# Redesigning a minibinder against an SCO family protein

The binder covers a largely helical surface on an SCO family protein from an Acidobacteriota bacterium. Two phenylalanines lie on this surface, with charged side chains and a loop containing tyrosine and proline nearby.

Target sequence: MKNRLLRCAGGSLLLGMVLAGGCRPAHEWRGEVVDPPAAVDLAGTNWDGEPFRLGDLEGKVTVLFFGYTYCPDVCPFTLARMKELYGRLGERAEEVAVVFVSVDPRRDSVAKLASYVPNFDRRFYGLHLDPAQLDSAKEGFDLTIQYGQPKDGPGTDSYYYVDHTGSLFVIDRQGRLRLRFPPNSSADELLPDVEALLAG

Starting minibinder, 86 residues: EAEVIGANEDDVRLYRYEEDDETKYELEKGGETYRATKDETRSDNFTKFTARSRDDGDAEELVVIRDKRTGDLTIIPIENYPPLLQ

Predicted structure:
């Protein structure tokens, strides 16, 4: 039981640690800082069929990125990285939202997203935006989106790529865009910044 | 002898073994065995496999994404993974 080890000597080891003086450096952001923080909004339909608005996530830190289900490697690996980020956060994952936003509403129906996004983690959002909602998001997040030529030529229904802004957007608890990360950013790169935003 | 190189909380296991001087992969999911083929990927952190059921009928195919750091697996039925068709 016990006992012998529960008595930490009560050591205030911290005297050398009184480096909490007023000259401590601020947190060093790994992501690209958005300065000043930008108010952003987004609306759509989640993969579970429920209406979604970014304000529904107030109080959480949000990692949001744009992609599409026909993206062969980048988008599924980004979702897998978010799954790893949740694993690293543990119980704090409840305070972090992950939002995948489709830039390809023609192919990424709510049903398609429901067959895709939950395979990574059922807590992830996967949003279908109608064309007006997508246009609004393009302005709000300053996105570039270019739809490629269909494989079998213009005007066909064959496969096509979408070139799009691949940044990960990190939004604080107050709904302000604070950071951008490259699409291949690791959980190790994201975690310190996410934790700093959770603290503040 | 087979080595477990990935697993997840749904009792899915990914094995690597040597046979005839070739590295081979096998996935076990739900009591079923799948032959897995490692796909070429350009990720430092993830490996992707395509796994095909060994049943001779209507074979089920899965996409398997393995986290290299943890061994965690994400499993997606291939009909829900719309890869680029060439």
């Amino acid at each position: 039981m016990k006992n012998r080890l529960l008595r930490c000597a009560g050591g205030s080891l911290l005297l050398g640690m009184v480096l909490a003086g007023g000259c401590r450096p601020a947190h060093e952001w790994r992501g690209e800082v958005v300065d000043p923080p930008a108010a952003v909004d987004l609306a759509g339909t989640n993969w579970d069929g429920e209406p979604f608005r970014l304000g529904d996530l107030e109080g959480k830190v949000t990692v949001l990125f744009f992609g599409y289900t026909y993206c062969p490697d980048v988008c599924p690996f980004t979702l897998a990285r978010m799954k790893e980020l949740y694993g690293r956060l543990g119980e704090r994952a409840e305070e972090v939202a992950v939002v995948f936003v489709s830039v390809d509403p023609r192919r990424d129906s709510v049903a398609k997203l429901a067959s895709y996004v939950p395979n990574f983690d059922r807590r992830f959002y996967g949003l279908h935006l109608d064309p007006a909602q997508l246009d609004s998001a393009k302005e709000g997040f300053d996105l570039t989106i270019q739809y490629g030529q269909p494989k079998d030529g213009p005007g066909t229904d064959s496969y096509y790529y979408v070139d799009h802004t691949g940044s990960l957007f990190v939004i604080d608890r107050q709904g302000r865009l604070r950071l951008r990360f490259p699409p291949n950013s690791s959980a190790d790169e994201l975690l310190p910044d996410v934790e700093a935003l959770l603290a503040g | 002898e087979a080595e477990v190189i990935g697993a997840n909380e749904d009792d899915v296991r990914l094995y690597r073994y040597e046979e005839d001087d070739e590295t081979k992969y096998e996935l076990e999911k739900g009591g079923e065995t799948y032959r897995a083929t490692k796909d070429e990927t350009r990720s430092d952190n993830f490996t992707k496999f395509t796994a095909r059921s060994r049943d001779d009928g209507d074979a089920e195919e899965l996409v398997v994404i393995r986290d290299k750091r943890t061994g965690d697996l994400t499993i997606i039925p291939i009909e829900n993974y719309p890869p680029l068709l060439q």

All structures and binding outcomes here are computed rather than measured. Each variant is built from and compared with the template, the best design so far.

## D67N and E79N

Binder Asp67, on strand 6, sits near the like-charged target Glu84, while loop residue Glu79 grazes target Lys112. With both mutations, the binder likely ranks alongside the template, which is kept. Asn67 hydrogen-bonds to Glu84 and Asn79 still grazes Lys112, but the pair brings no net benefit.

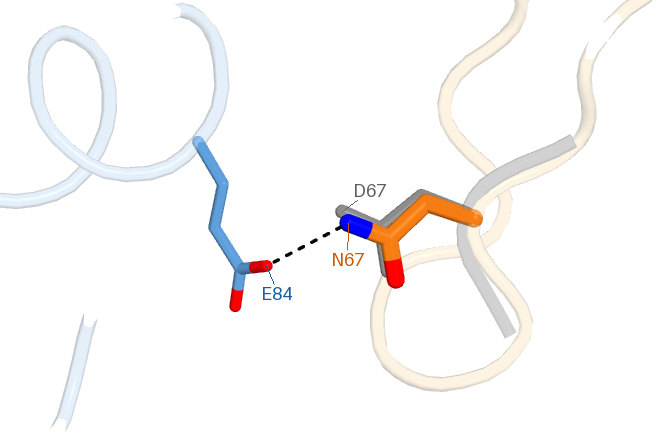
D67N beside target Glu84, with the old side chain gray, the new one orange and the target blue. Dashes in these pictures mark polar contacts in a single prediction; the text follows the consensus of the predictions, so the two can differ.

## I65E

Binder Ile65, on strand 6, rests against target Phe77 and Phe120. With I65E, predicted affinity falls sharply, and the mutation is dropped. No reliable bound arrangement emerges, probably because burying a carboxylate against aromatic rings is costly.

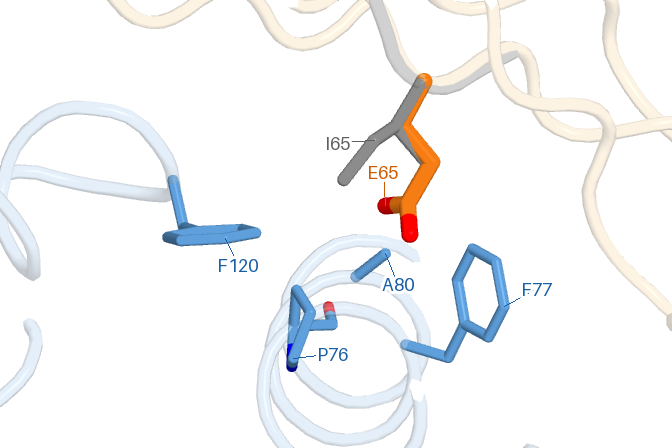
I65E laid onto the template's pose, with target Pro76, Phe77, Ala80 and Phe120.

## I76T and P83T

Binder Ile76, on strand 7, contacts target Asn119 and Phe120, and loop residue Pro83 brushes target Tyr159. In this variant, modelled recognition is poorer, so the template stands. Thr76 hydrogen-bonds to Asn119 but leaves Phe120, Thr83 has no lasting partner, and the binder shifts. Lost nonpolar contact may be responsible, though either mutation could contribute.

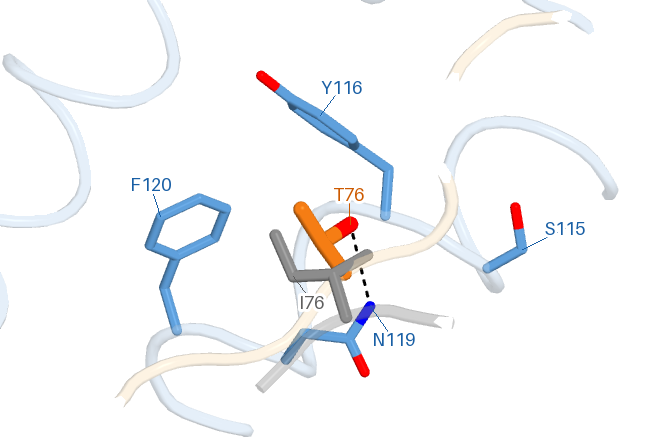
I76T with target Ser115, Tyr116, Asn119 and Phe120.

## L84I

Leu84, in the binder's C-terminal loop, lightly touches target Tyr161. Predicted affinity for L84I is essentially unaltered, and the template stays. Ile84 only skims target Pro72 and Tyr161, as suits a conservative exchange at the periphery.

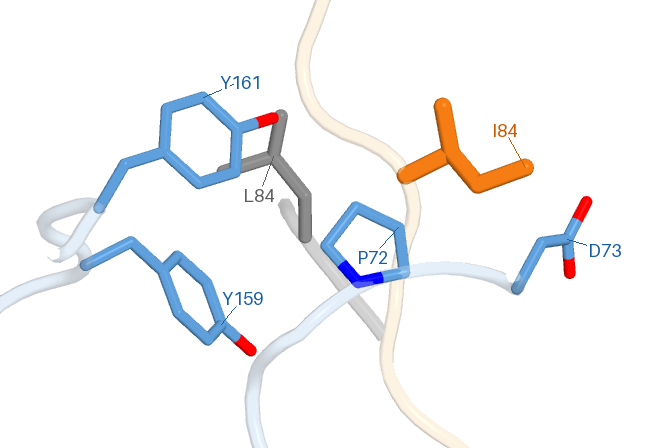
L84I with target Pro72, Asp73, Tyr159 and Tyr161.

## D72Y and P82N

Binder Asp72, on strand 7, forms a salt bridge with target Lys83, and loop residue Pro82 lies against target Thr69 and Tyr70. With both mutations, the binder likely ranks far below the template, and neither is kept. Tyr72 touches Lys83 without pairing its charge, binder Leu73 and Thr74 lose their hydrogen bonds to that lysine, and Asn82 scarcely reaches Tyr70. Either site could account for the decline.

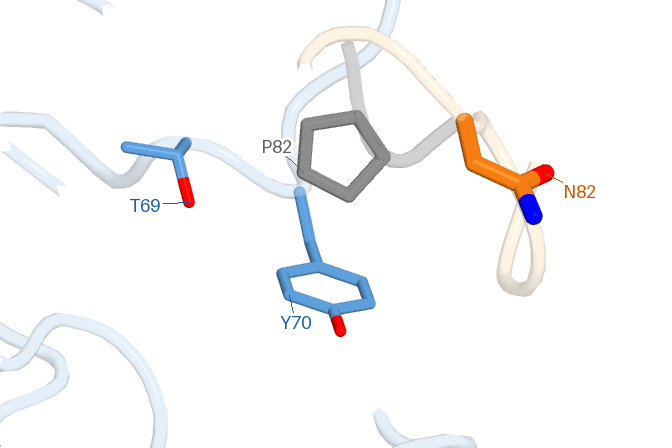
P82N with target Thr69 and Tyr70.

## R42E and S43D

In one binder loop, Arg42 has no stable target contact and Ser43 leans on target Phe77. With these mutations, affinity is expected to increase, and the variant becomes the template. Asp43 keeps the Phe77 contact and adds a salt bridge to target Arg81, while Glu42 remains unpaired. The bridge is a plausible cause, although the mutations are not tested separately.

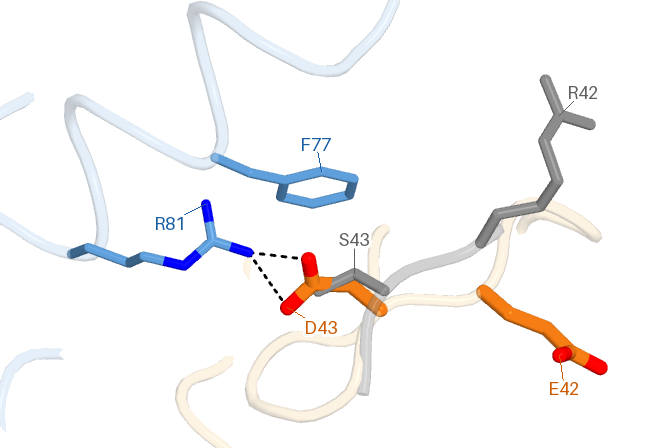
S43D and R42E with target Phe77 and Arg81.

## D43F and P82F

Binder Asp43 engages target Phe77 and Arg81, and Pro82 now contacts target Thr69, Tyr70 and Tyr116. With phenylalanine at both positions, predicted recognition is about the same, so the template is retained. Phe43 meets target Asp73 and Phe77, and Phe82 adds target Lys112. Binder Asp44 takes over the Arg81 bridge, which may compensate for losing Asp43.

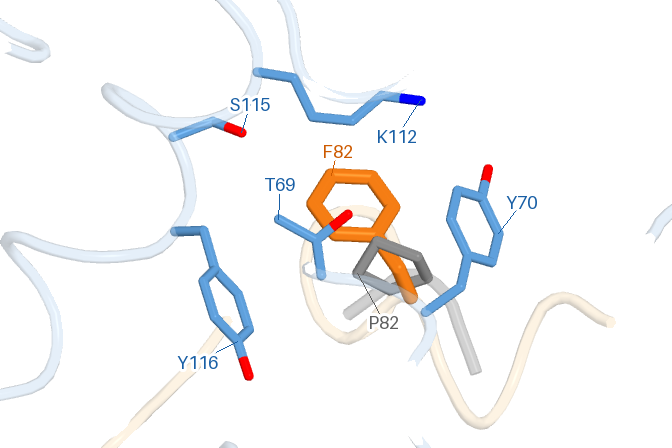
P82F with target Thr69, Tyr70, Lys112, Ser115 and Tyr116.

## I65K and I75L

Binder Ile65 covers target Phe77 and Phe120, while Ile75, on strand 7, grazes target Asn119. Predicted affinity for this pair is severely compromised, and it is discarded. The complex cannot be modelled with confidence. A charge at the aromatic patch seems a likelier cause than the mild change to leucine.

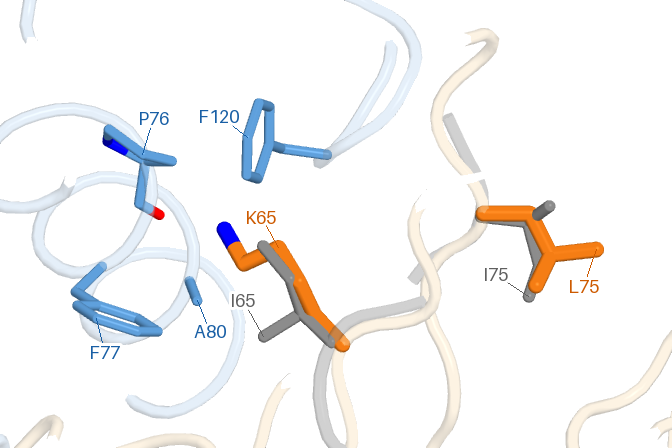
I65K and I75L laid onto the template's pose, with target Pro76, Phe77, Ala80 and Phe120.

## D43M and L73N

Binder Asp43 touches target Phe77 and pairs with Arg81, and Leu73, on strand 7, hydrogen-bonds through its backbone to target Lys83. With both replaced, the binder likely ranks far below the template, which stays. No dependable pose is available to explain why. Since position 43 has accommodated phenylalanine, one possibility is that Asn73 unsettles its strand.

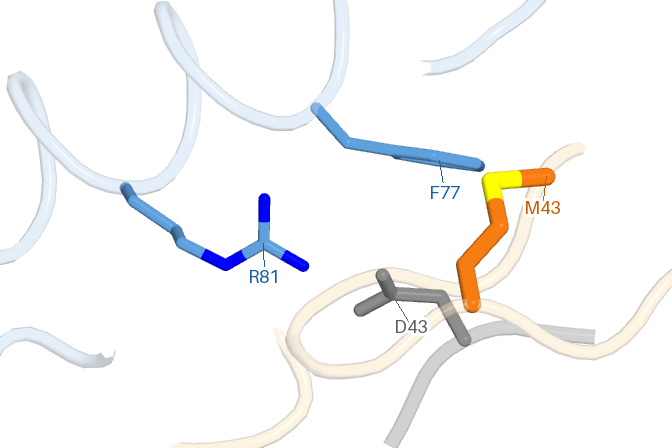
D43M laid onto the template's pose, with target Phe77 and Arg81.

## D67V

Binder Asp67 still faces the negative charge of target Glu84. With D67V, affinity is predicted to decrease, and the mutation is set aside. Val67 makes only glancing contact with Glu84. Removing the repulsion is apparently insufficient, perhaps because valine offers the carboxylate no polar partner.

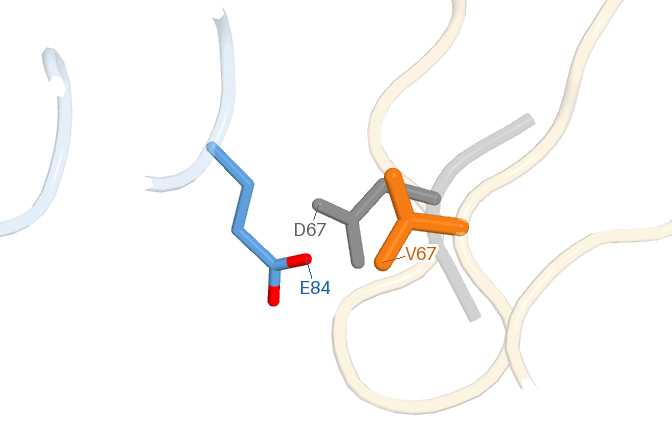
D67V with target Glu84.

## T47A and R69N

Binder Thr47, on strand 5, has no persistent target contact, while loop residue Arg69 pairs with target Glu84 near the like-charged target Arg88. In this variant, computed recognition is poorer, and the template holds. Ala47 remains out of contact and Asn69 hardly reaches Glu84, suggesting that the salt bridge outweighs the nearby repulsion, though T47A may also matter.

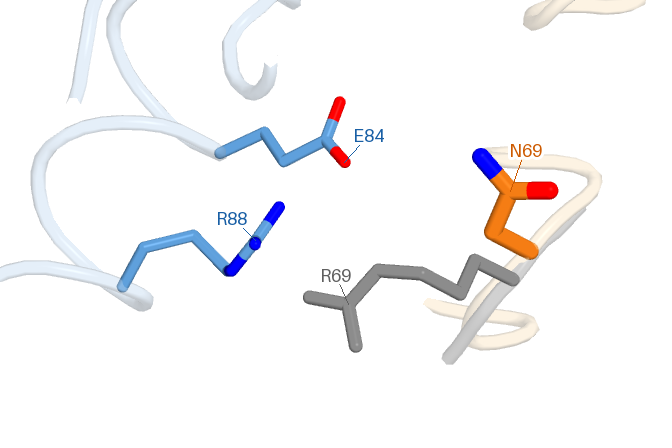
R69N with target Glu84 and Arg88.

## D67N

Binder Asp67, beside target Glu84, now changes to asparagine alone. Predicted affinity is improved, and this variant becomes the template. The amide hydrogen-bonds to Glu84, probably turning repulsion into attraction as valine cannot. The earlier neutral result may reflect the accompanying E79N or the different template.

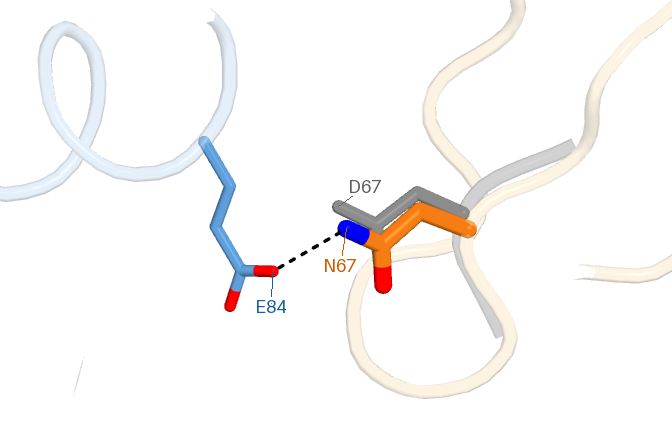
D67N with target Glu84.

## D43N and P83L

Binder Asp43 contacts target Phe77 and Arg81, and Pro83 now sits against target Tyr70 and Tyr159. With these mutations, the binder likely ranks far below the template, and both are dropped. Asn43 keeps Phe77 but loses the salt bridge, Leu83 adds target Tyr161, and the pose moves. The missing charge, the loss of proline's rigidity, or both may be responsible.

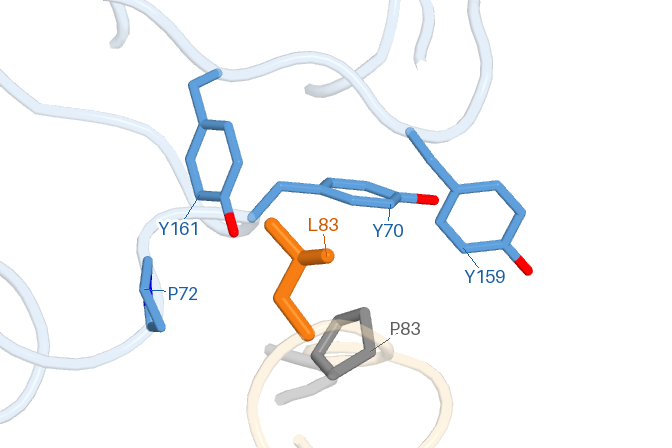
P83L with target Tyr70, Pro72, Tyr159 and Tyr161.

## F46E and L85Q

Binder Phe46, on strand 5, lies across target Phe77, Ala80 and Arg81, and loop residue Leu85 contacts target Tyr159 and Tyr161. With both mutations, affinity is expected to drop steeply, so the template remains. No convincing complex forms. Both sites lose nonpolar surface, and a charge beside Phe77 is probably especially costly.

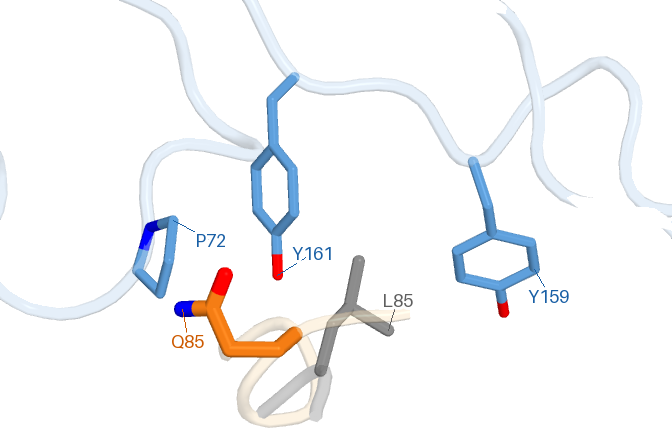
L85Q laid onto the template's pose, with target Pro72, Tyr159 and Tyr161.

## K48L and T50V

On binder strand 5, Lys48 forms a salt bridge with target Asp73, and Thr50 has no regular target partner. In this variant, predicted recognition is better, and it becomes the template. Leu48 gives up the bridge and merely brushes target Phe77, while Val50 stays out of contact. The contacts do not explain the gain, although valine generally favors strands and might steady the sheet.

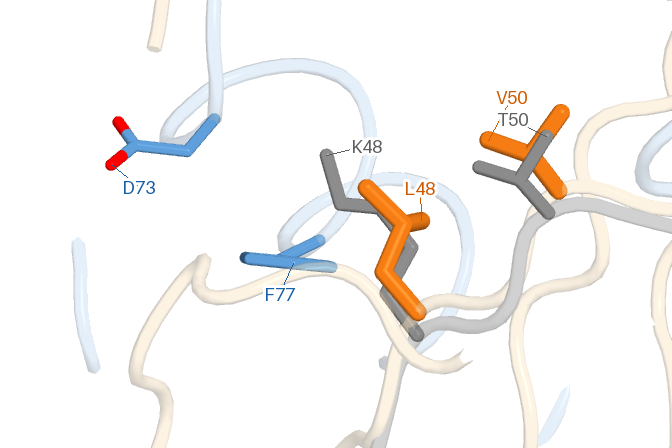
K48L and T50V with target Asp73 and Phe77.

## F46V and I65R

Binder Phe46 and Ile65 together cover target Phe77, Ala80, Arg81 and Phe120. Predicted affinity for this variant is heavily compromised, and it is rejected. The binder finds no well-defined placement, plausibly because valine covers less surface and arginine brings charge to the aromatic patch.

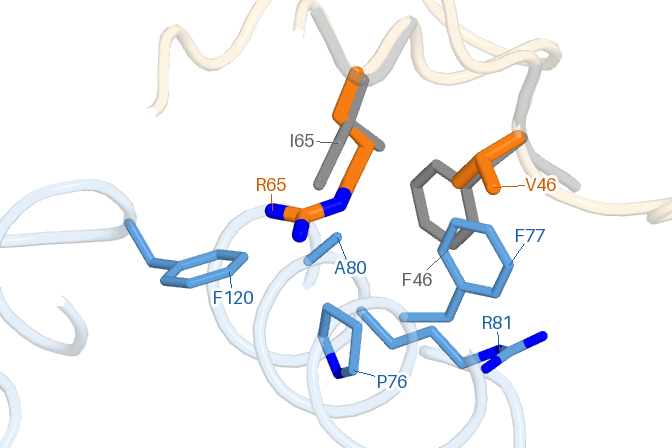
I65R and F46V laid onto the template's pose, with target Pro76, Phe77, Ala80, Arg81 and Phe120.

## T41V and N45D

Binder loop residue Thr41 rests on target Phe77, and nearby Asn45 grazes target Arg81. With both mutations, the binder likely ranks level with the template, which is kept. Val41 adds contact with target Asp73, and Asp45 forms a salt bridge with Arg81, but the extra contacts yield no clear advantage.

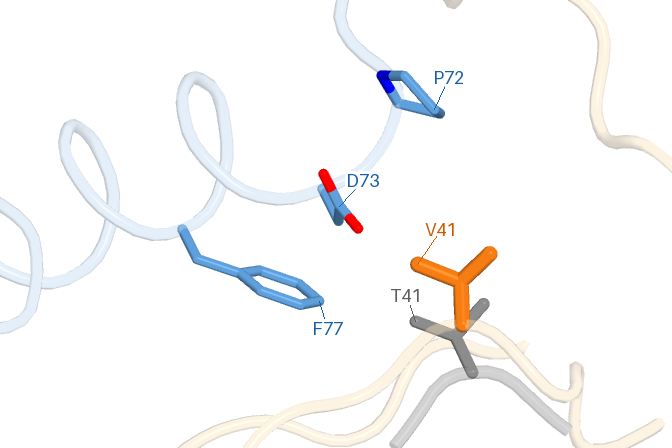
T41V with target Pro72, Asp73 and Phe77.

## N45D

Binder Asn45, just within reach of target Arg81, now changes alone. With N45D, affinity is predicted to stay put, and the template is unchanged. The salt bridge forms again, perhaps adding little because the template's Asp43 already pairs with that arginine.

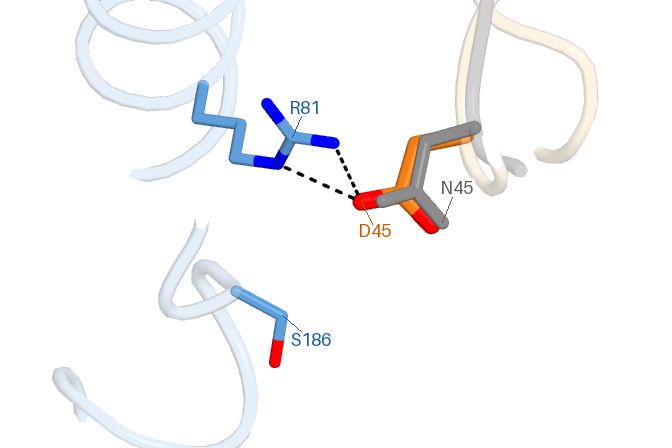
N45D with target Arg81 and Ser186.

## The design with R42E, S43D, K48L, T50V and D67N

The best design overall carries these five mutations. It is predicted to bind far better than the starting design, with a confidently modelled interface.

Final sequence: EAEVIGANEDDVRLYRYEEDDETKYELEKGGETYRATKDETEDDNFTLFVARSRDDGDAEELVVIRNKRTGDLTIIPIENYPPLLQ

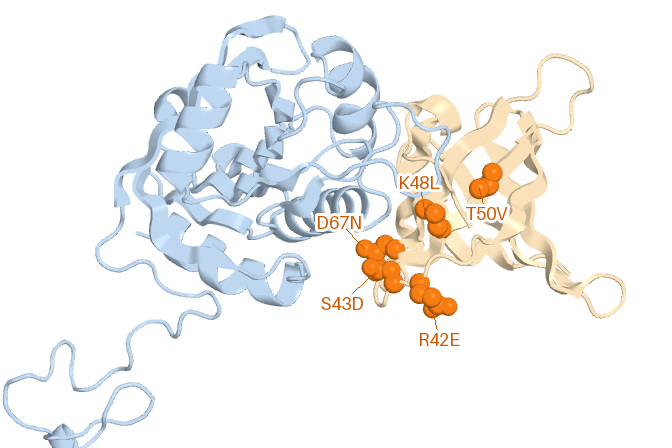
The final complex, with the target pale blue, the binder pale orange and side chains that differ from the start as orange spheres.

The predictions favor a nonpolar center, with binder Phe46, Ile65 and Ile76 covering target Phe77 and Phe120. Around it they favor complementary polar groups: an acid at binder position 43 or nearby for target Arg81, Asp72 and Thr74 for target Lys83, and Asn67 and Arg69 for target Glu84. Binder Pro82 and Pro83 rest on target Tyr70, and Leu48 with Val50 is favored as a pair despite little direct contact.

The clearest thing to avoid is charge at binder position 65. Replacing Phe46, Arg69, Asp72, Leu73, Ile76 or Pro83 also looks risky, though that evidence comes from paired mutations. At position 67 the predictions prefer a neutral hydrogen-bond donor to an acid or valine, and they give no clear reward for a second salt bridge to target Arg81.